Redesigning a minibinder against a DUF4286 family protein

Our target is a DUF4286 family protein from a Chloroflexota bacterium.

Target sequence: MADYILLIQMDIPTELENDFNRLYESEHIPNLLQVDGVHSCTRYRLESSSDDGMARYAAIYEVDAPGIHQTDKWQRQADIECDWMTKIRPNTYNRTFTSFRKI

Starting binder sequence: NEQEIAQAVREIAELEQQIAVIENLIAKDEQKLQELQAENESGQASAEEIQEVEREIRRLRRFLRRTRRQLRRAMRRLLYELRR

Modelled complex:
């Protein structure tokens, strides 16, 4: 049972958006879903915010622990060599990581 | 504290890469702004296009300041852990 969400937000240059969205879904999320304690991921594009510093893209993972993205297991899966890792990740910016516990 | 050192090193590298991306985007937008301003003087660009680029530059500059602050914090954490 997932007691937390992990909200990961980031921006990407406009010319890479199509590849970013495609490779996030086809490579990055499948790799991270192999981590024990990561149950799902749903992605969103920013529609509106009262904070002008918000990134345009969000990924919400349902997870078992608030620090799961800092574990060796997560980092190994995130670092798997693939087009996401070589073409997209180096161009991401405004990245934030936020955990929330289910109440 | 070996895990904490590794985390700080990884964070520093990632923040430096993000700063480089943001700096490149600002440089591109500043060049585009100069071109649009020249076109507007000749009647070929709209004030709306100029304002949109100006807003994006301001947004990127805010990200750059925040990212640099995060880098300084990560560097301070690394130095603290190395001194322990």
């Amino acid at each position: 049972m997932a007691d937390y969400i992990l909200l990961i937000q980031m921006d990407i240059p406009t010319e890479l958006e199509n590849d970013f969205n495609r490779l996030y879904e086809s490579e990055h999320i499948p790799n991270l879903l192999q981590v024990d304690g990561v149950h799902s991921c749903t992605r969103y594009r920013l529609e509106s915010s009262s904070d002008d510093g918000m990134a345009r893209y969000a990924a919400i993972y349902e997870v078992d622990a608030p620090g799961i993205h800092q574990t060796d297991k997560w980092q190994r899966q995130a670092d798997i060599e693939c087009d996401w890792m070589t073409k997209i990740r180096p161009n991401t910016y405004n990245r934030t990581f936020t955990s929330f516990r289910k109440i | 504290n070996e895990q904490e050192i590794a985390q700080a090193v990884r964070e520093i590298a990632e923040l430096e890469q993000q700063i480089a991306v943001i700096e490149n985007l600002i440089a591109k937008d500043e060049q585009k702004l100069q071109e649009l301003q020249a076109e507007n003087e000749s009647g070929q660009a709209s004030a709306e296009e100029i304002q949109e680029v100006e807003r994006e530059i301001r947004r990127l500059r805010r990200f750059l300041r925040r990212t640099r602050r995060q880098l300084r914090r990560a560097m301070r954490r690394l130095l603290y852990e190395l001194r322990r």

Every structure and binding outcome here is a computer prediction, and none has been measured.

We begin with the starting binder as our template. If Q18Y, E56V and L60A are made, the binder is predicted to bind far worse. In the template, Gln18 on the first helix hydrogen-bonds to the target backbone at Asn94 and Arg95. On the second helix, Glu56 pairs with target Arg56, and Leu60 rests against target Tyr93. The variant cannot be placed reliably on the target, so we cannot tell which loss matters most.

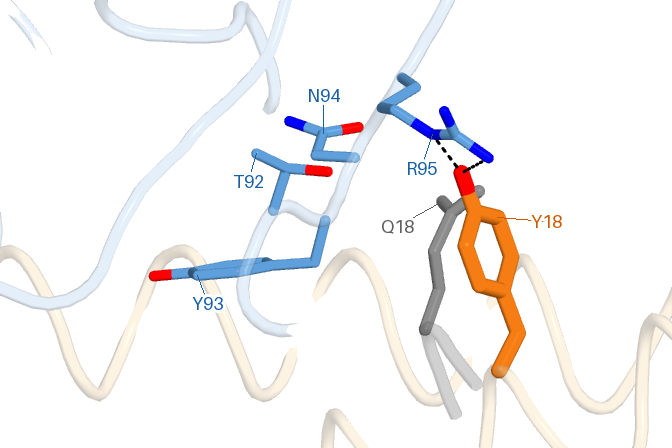
Q18Y near target Tyr93, Asn94 and Arg95, with the old side chain gray, the new one orange and target residues blue. The close-ups each come from a single predicted structure, whose polar contacts are dashed; the text goes by what most predictions agree on, which may be fewer bonds.

Should Q7W and K28R be made, predicted recognition of the target will improve. Binder Gln7 only grazes target Gln70, whereas the broad tryptophan ring lies against Gln70, Thr71 and Gln75. Arg28 keeps the lysine's salt bridge to target Glu15. The added packing is a plausible explanation, although neither replacement is tested alone. This variant becomes the template.

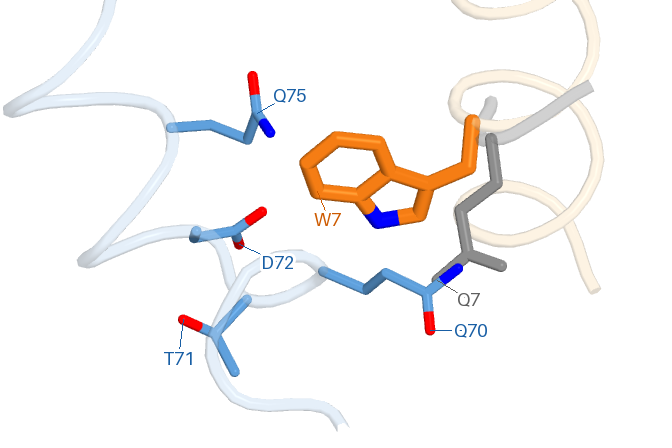
Q7W beside target Gln70, Thr71, Asp72 and Gln75.

F63Y with Q70Y, compared with the template, is predicted to preserve affinity. Binder Tyr63 meets target Gly53, Tyr93 and Asn94 just as phenylalanine does, and its hydroxyl finds no partner. The binder's own position 70 loses only a faint touch on target Arg95. We keep the template.

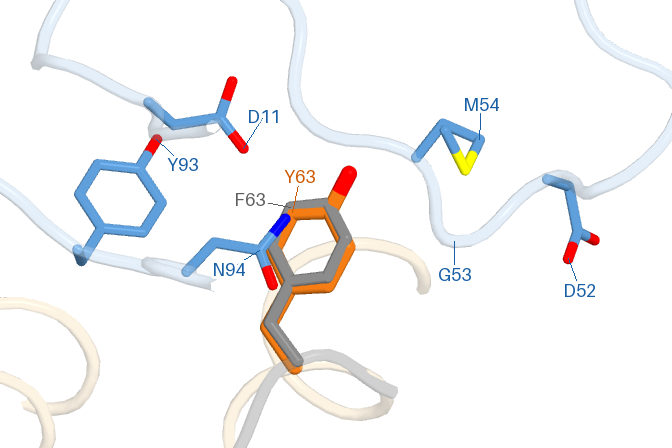
F63Y among target Gly53, Tyr93 and Asn94.

In the event of G43A and F63I, predicted affinity will probably stay put. Binder position 43 sits in a loop and makes no lasting contact either way. Ile63 gives up target Gly53 but still reaches Tyr93 and Asn94, suggesting that this spot does not need a ring. Neither replacement is kept.

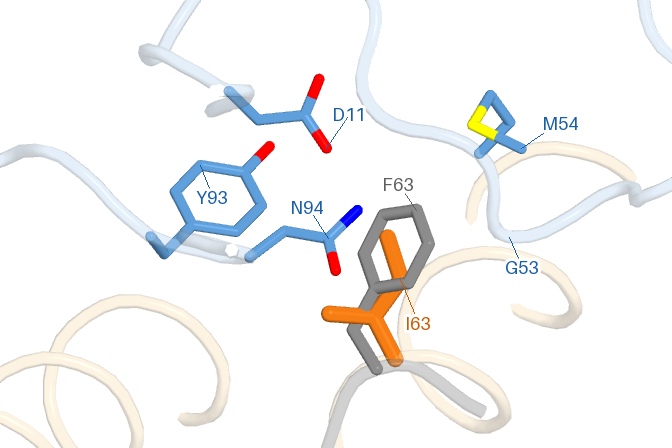
F63I near target Gly53, Tyr93 and Asn94.

When we assess R10W with E56L, the binder underperforms the template in the prediction. Binder Arg10 hydrogen-bonds to target Gln75 and forms a salt bridge with Asp79, while tryptophan merely brushes Arg89. Binder Glu56 hardly engages the target in this template's model, and leucine makes no stable contact. Losing polar bonds with nothing in return may be the cost, and we discard the pair.

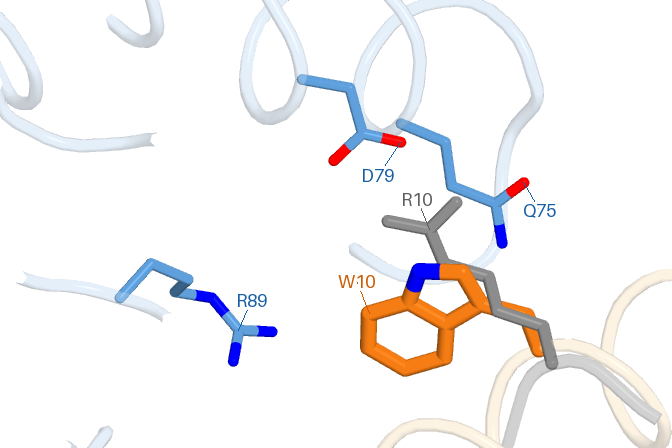
R10W with target Gln75, Asp79 and Arg89.

As a variant of the template, I22A with R28L and Q70R is expected to be an equally effective binder. Ala22 no longer reaches target Tyr93, Leu28 cannot pair with target Glu15, and Arg70 only skims target Arg95. Meanwhile, binder Gln17 gains hydrogen bonds to target Thr92 and Arg95. Either the lost contacts are dispensable or the new ones compensate. The template stands.

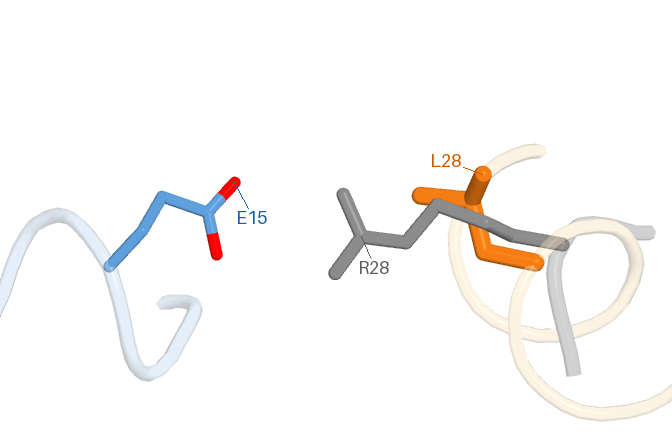
R28L opposite target Glu15.

If Q3N, R66L and Q70D are made, the modelled binder will bind about equally well. Leu66 forfeits arginine's hydrogen bond to target Asn94, and binder positions 3 and 70 have little contact to lose. Nearby, binder Arg62 switches its salt bridge from target Asp52 to Asp51, so this acidic loop seems to allow more than one arrangement. We carry nothing forward.

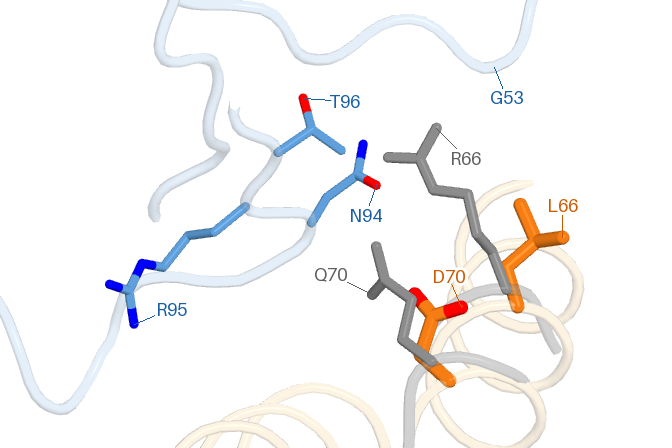
R66L and Q70D near target Gly53, Asn94, Arg95 and Thr96.

Should Q3G, R10Y and F63V be made, computed recognition will improve. Binder Gly3 gives up only a glancing contact with target Asp72. Tyr10 abandons the bonds to target Gln75 and Asp79, but hydrogen-bonds to Arg89, where arginine had put two positive charges close together. Val63 still fits against target Gly53 and Asn94, though it leaves Tyr93.

Relieving the repulsion may help, but tryptophan also removed that charge, in a variant predicted to bind worse. Tyrosine may simply fit better, or the other replacements may be responsible. All three enter the template.

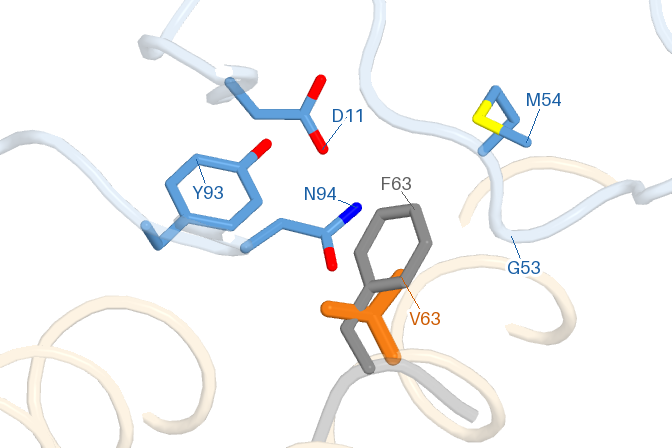
F63V beside target Gly53, Tyr93 and Asn94.

A6K with E16Q and M75Q, compared with this new template, is predicted to leave affinity about where it is. Binder Lys6 forms a salt bridge to target Asp72, which alanine cannot do, while binder positions 16 and 75 stay out of contact. An exposed charge pair competes with water, which may be why it adds so little. The template is unchanged.

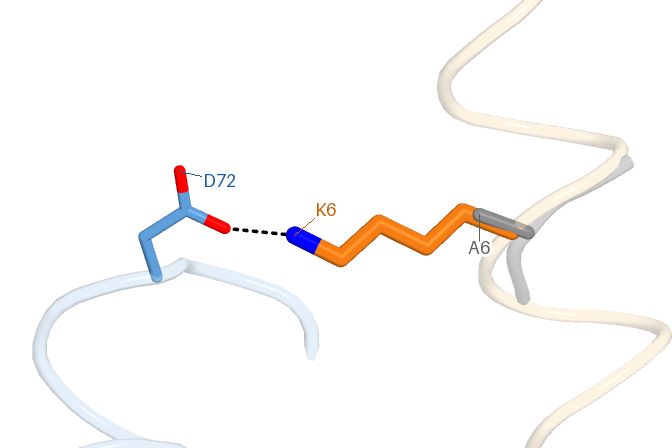
A6K and target Asp72.

In the event of Y10F, E14K and Q18S, computed affinity will probably hold steady. Binder Phe10 loses the hydrogen bond to target Arg89. Lys14 gives up glutamate's salt bridges to target Arg89 and Arg95 and brings a like charge near Arg95, but it bonds to the backbone of Arg89 and Thr92. Ser18 trades glutamine's backbone bonds for one to target Thr92, and still touches Tyr93. The new bonds appear to make up for the old, and we stay with the template.

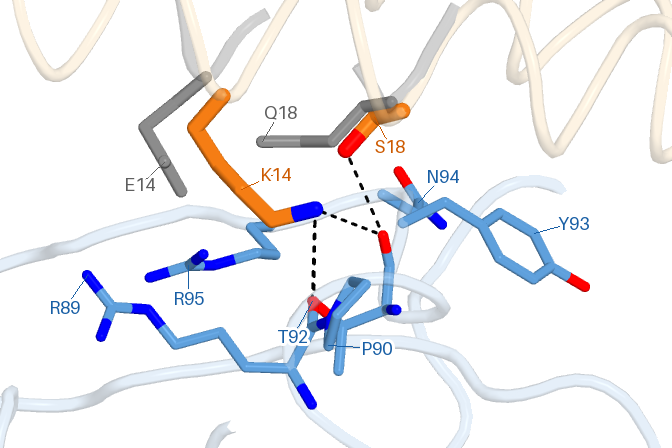
E14K and Q18S along target Arg89, Thr92, Tyr93, Asn94 and Arg95.

Assessed with A6K and E16Q alone, the binder is predicted to perform like the template. Neither position holds on to the target, before or after. The bridge from binder Lys6 to target Asp72 is absent this time, so it looks unreliable. Neither replacement is adopted.

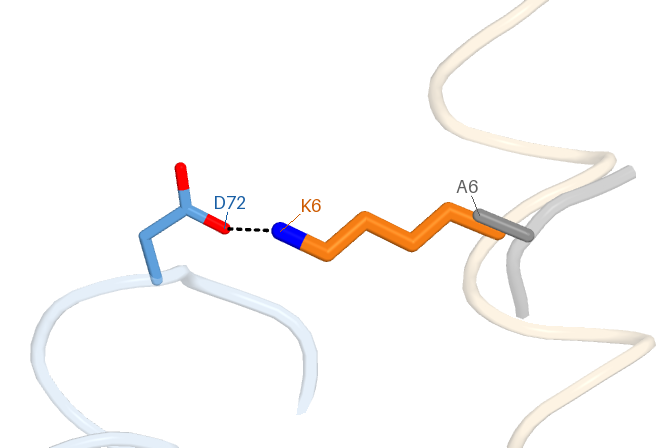
A6K shown with target Asp72.

As a variant of the template, E14H with I22V is modelled as a comparable binder. His14 only grazes target Arg89 and Arg95, while the shorter Val22 still packs against target Tyr93. Once again the salt bridges of binder Glu14 seem replaceable. We retain the template.

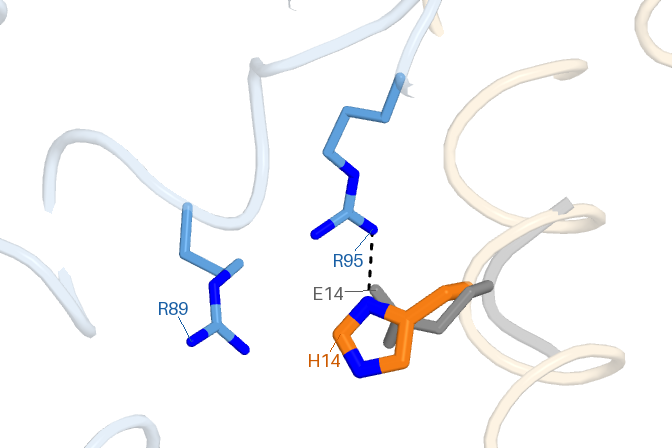
E14H facing target Arg89 and Arg95.

If Q18L and V21T are made, the binder is expected to bind far worse. Leu18 touches target Arg95, but leaves Tyr93 and has no polar group for the backbone at Asn94 and Arg95. Thr21 keeps valine's contacts with target Asn91 and Tyr93 and adds a bond to the Pro90 backbone. I suspect position 18, since covering backbone groups without bonding to them is costly, though a polar threonine at a packed site could also hurt. We drop both.

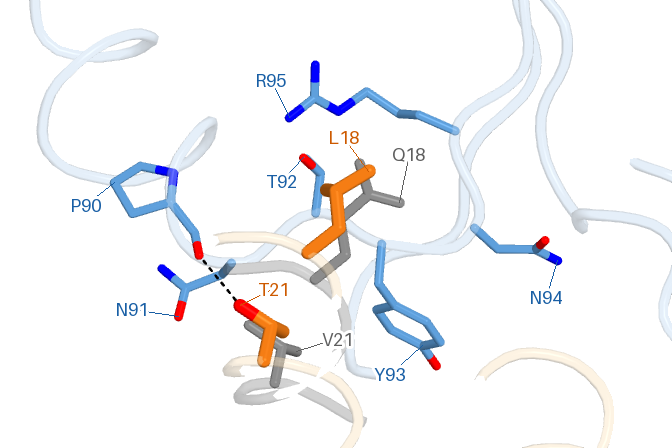
Q18L and V21T along the target stretch from Pro90 to Arg95.

Should W7Y and D29E be made, predicted recognition will continue much as before. Binder Tyr7 lies against target Gln70 as tryptophan does, so either ring seems to serve. Binder position 29 has no lasting contact with either acid in place. The template stays.

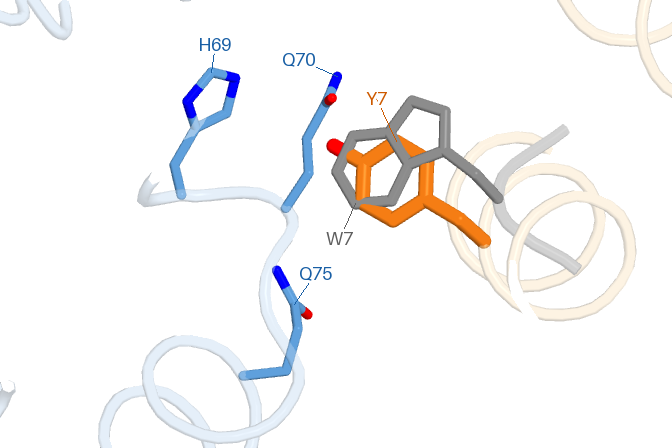
W7Y near target His69, Gln70 and Gln75.

E14Y with R59L and R66Y, compared with the template, is predicted to reduce affinity sharply. The variant has no dependable bound structure, so we can only consider what is removed. Besides the bridges from binder Glu14, we lose Arg59, which pairs with target Asp11 and bonds to the backbone of Asp52 and Met54. We also lose Arg66, which now engages target Asp51 and the Gly53 backbone. Positions 14 and 66 have tolerated other replacements, which points toward Arg59, although the two bulky tyrosines could contribute. None is kept.

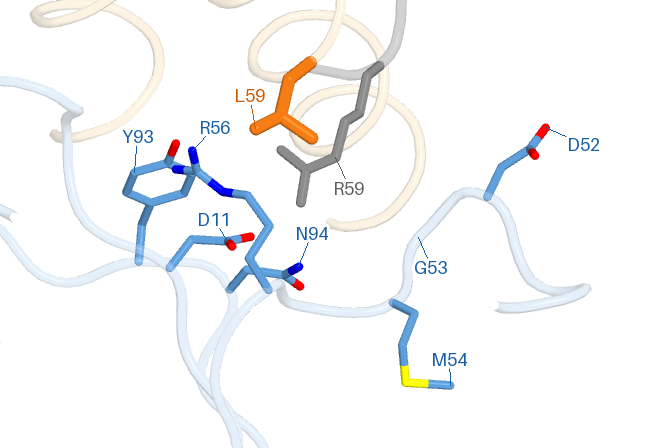
R59L near target Asp11, Asp52, Met54 and Arg56.

In the event of Q18H and R59D, predicted affinity will probably decrease. Binder His18 keeps the packing on target Tyr93 and Arg95 and bonds to Arg95, but loses glutamine's backbone bonds. Asp59 makes no stable contact, as we might expect of an acid replacing the partner of target Asp11. The bridge from binder Glu56 to target Arg56 also disappears. Either replacement could be responsible, and we keep the template.

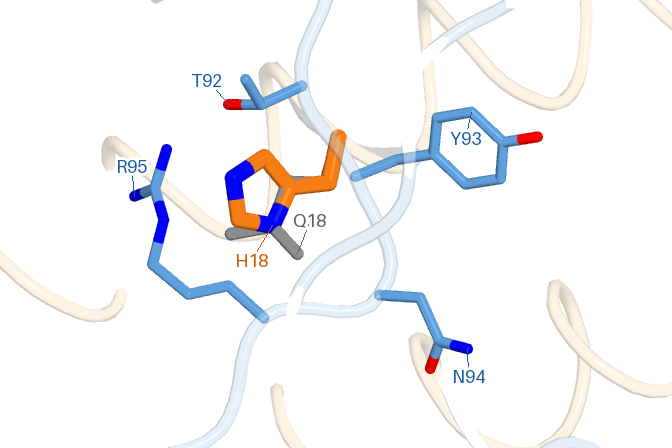
Q18H beside target Tyr93, Asn94 and Arg95.

The best design overall therefore carries Q3G, Q7W, R10Y, K28R and F63V. It is predicted to bind far better than the starting binder, and its interface is modelled with confidence.

Final binder sequence: NEGEIAWAVYEIAELEQQIAVIENLIARDEQKLQELQAENESGQASAEEIQEVEREIRRLRRVLRRTRRQLRRAMRRLLYELRR

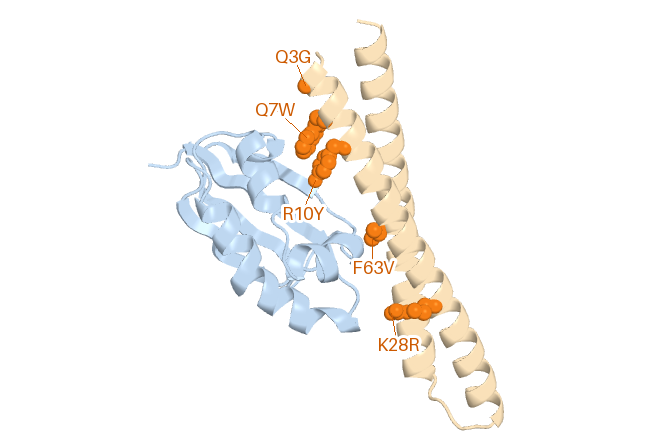
The final complex, with the target pale blue, the binder pale orange and side chains that differ from the start as orange spheres.

So what does this target want? The predictions favor a polar side chain at binder position 18 that can bond to the target backbone between Thr92 and Arg95: glutamine, or perhaps serine with suitable neighbours. They favor arginine at 59, facing target Asp11 and the loop around Asp52. Both lessons are inferences from combined replacements. Around target Tyr93, the favored design keeps nonpolar side chains at binder positions 21, 22, 25 and 60, with room for a smaller one at 22.

The predictions also favor an aromatic ring at binder position 7 against target Gln70, and tyrosine at 10 beside target Arg89. Valine suffices at 63, and the charges at 14, 28 and 66 appear negotiable. On this evidence, we should avoid leucine or rings at 18, the loss of Arg59, and tryptophan at 10 together with leucine at 56, and expect little from an extra salt bridge at the rim.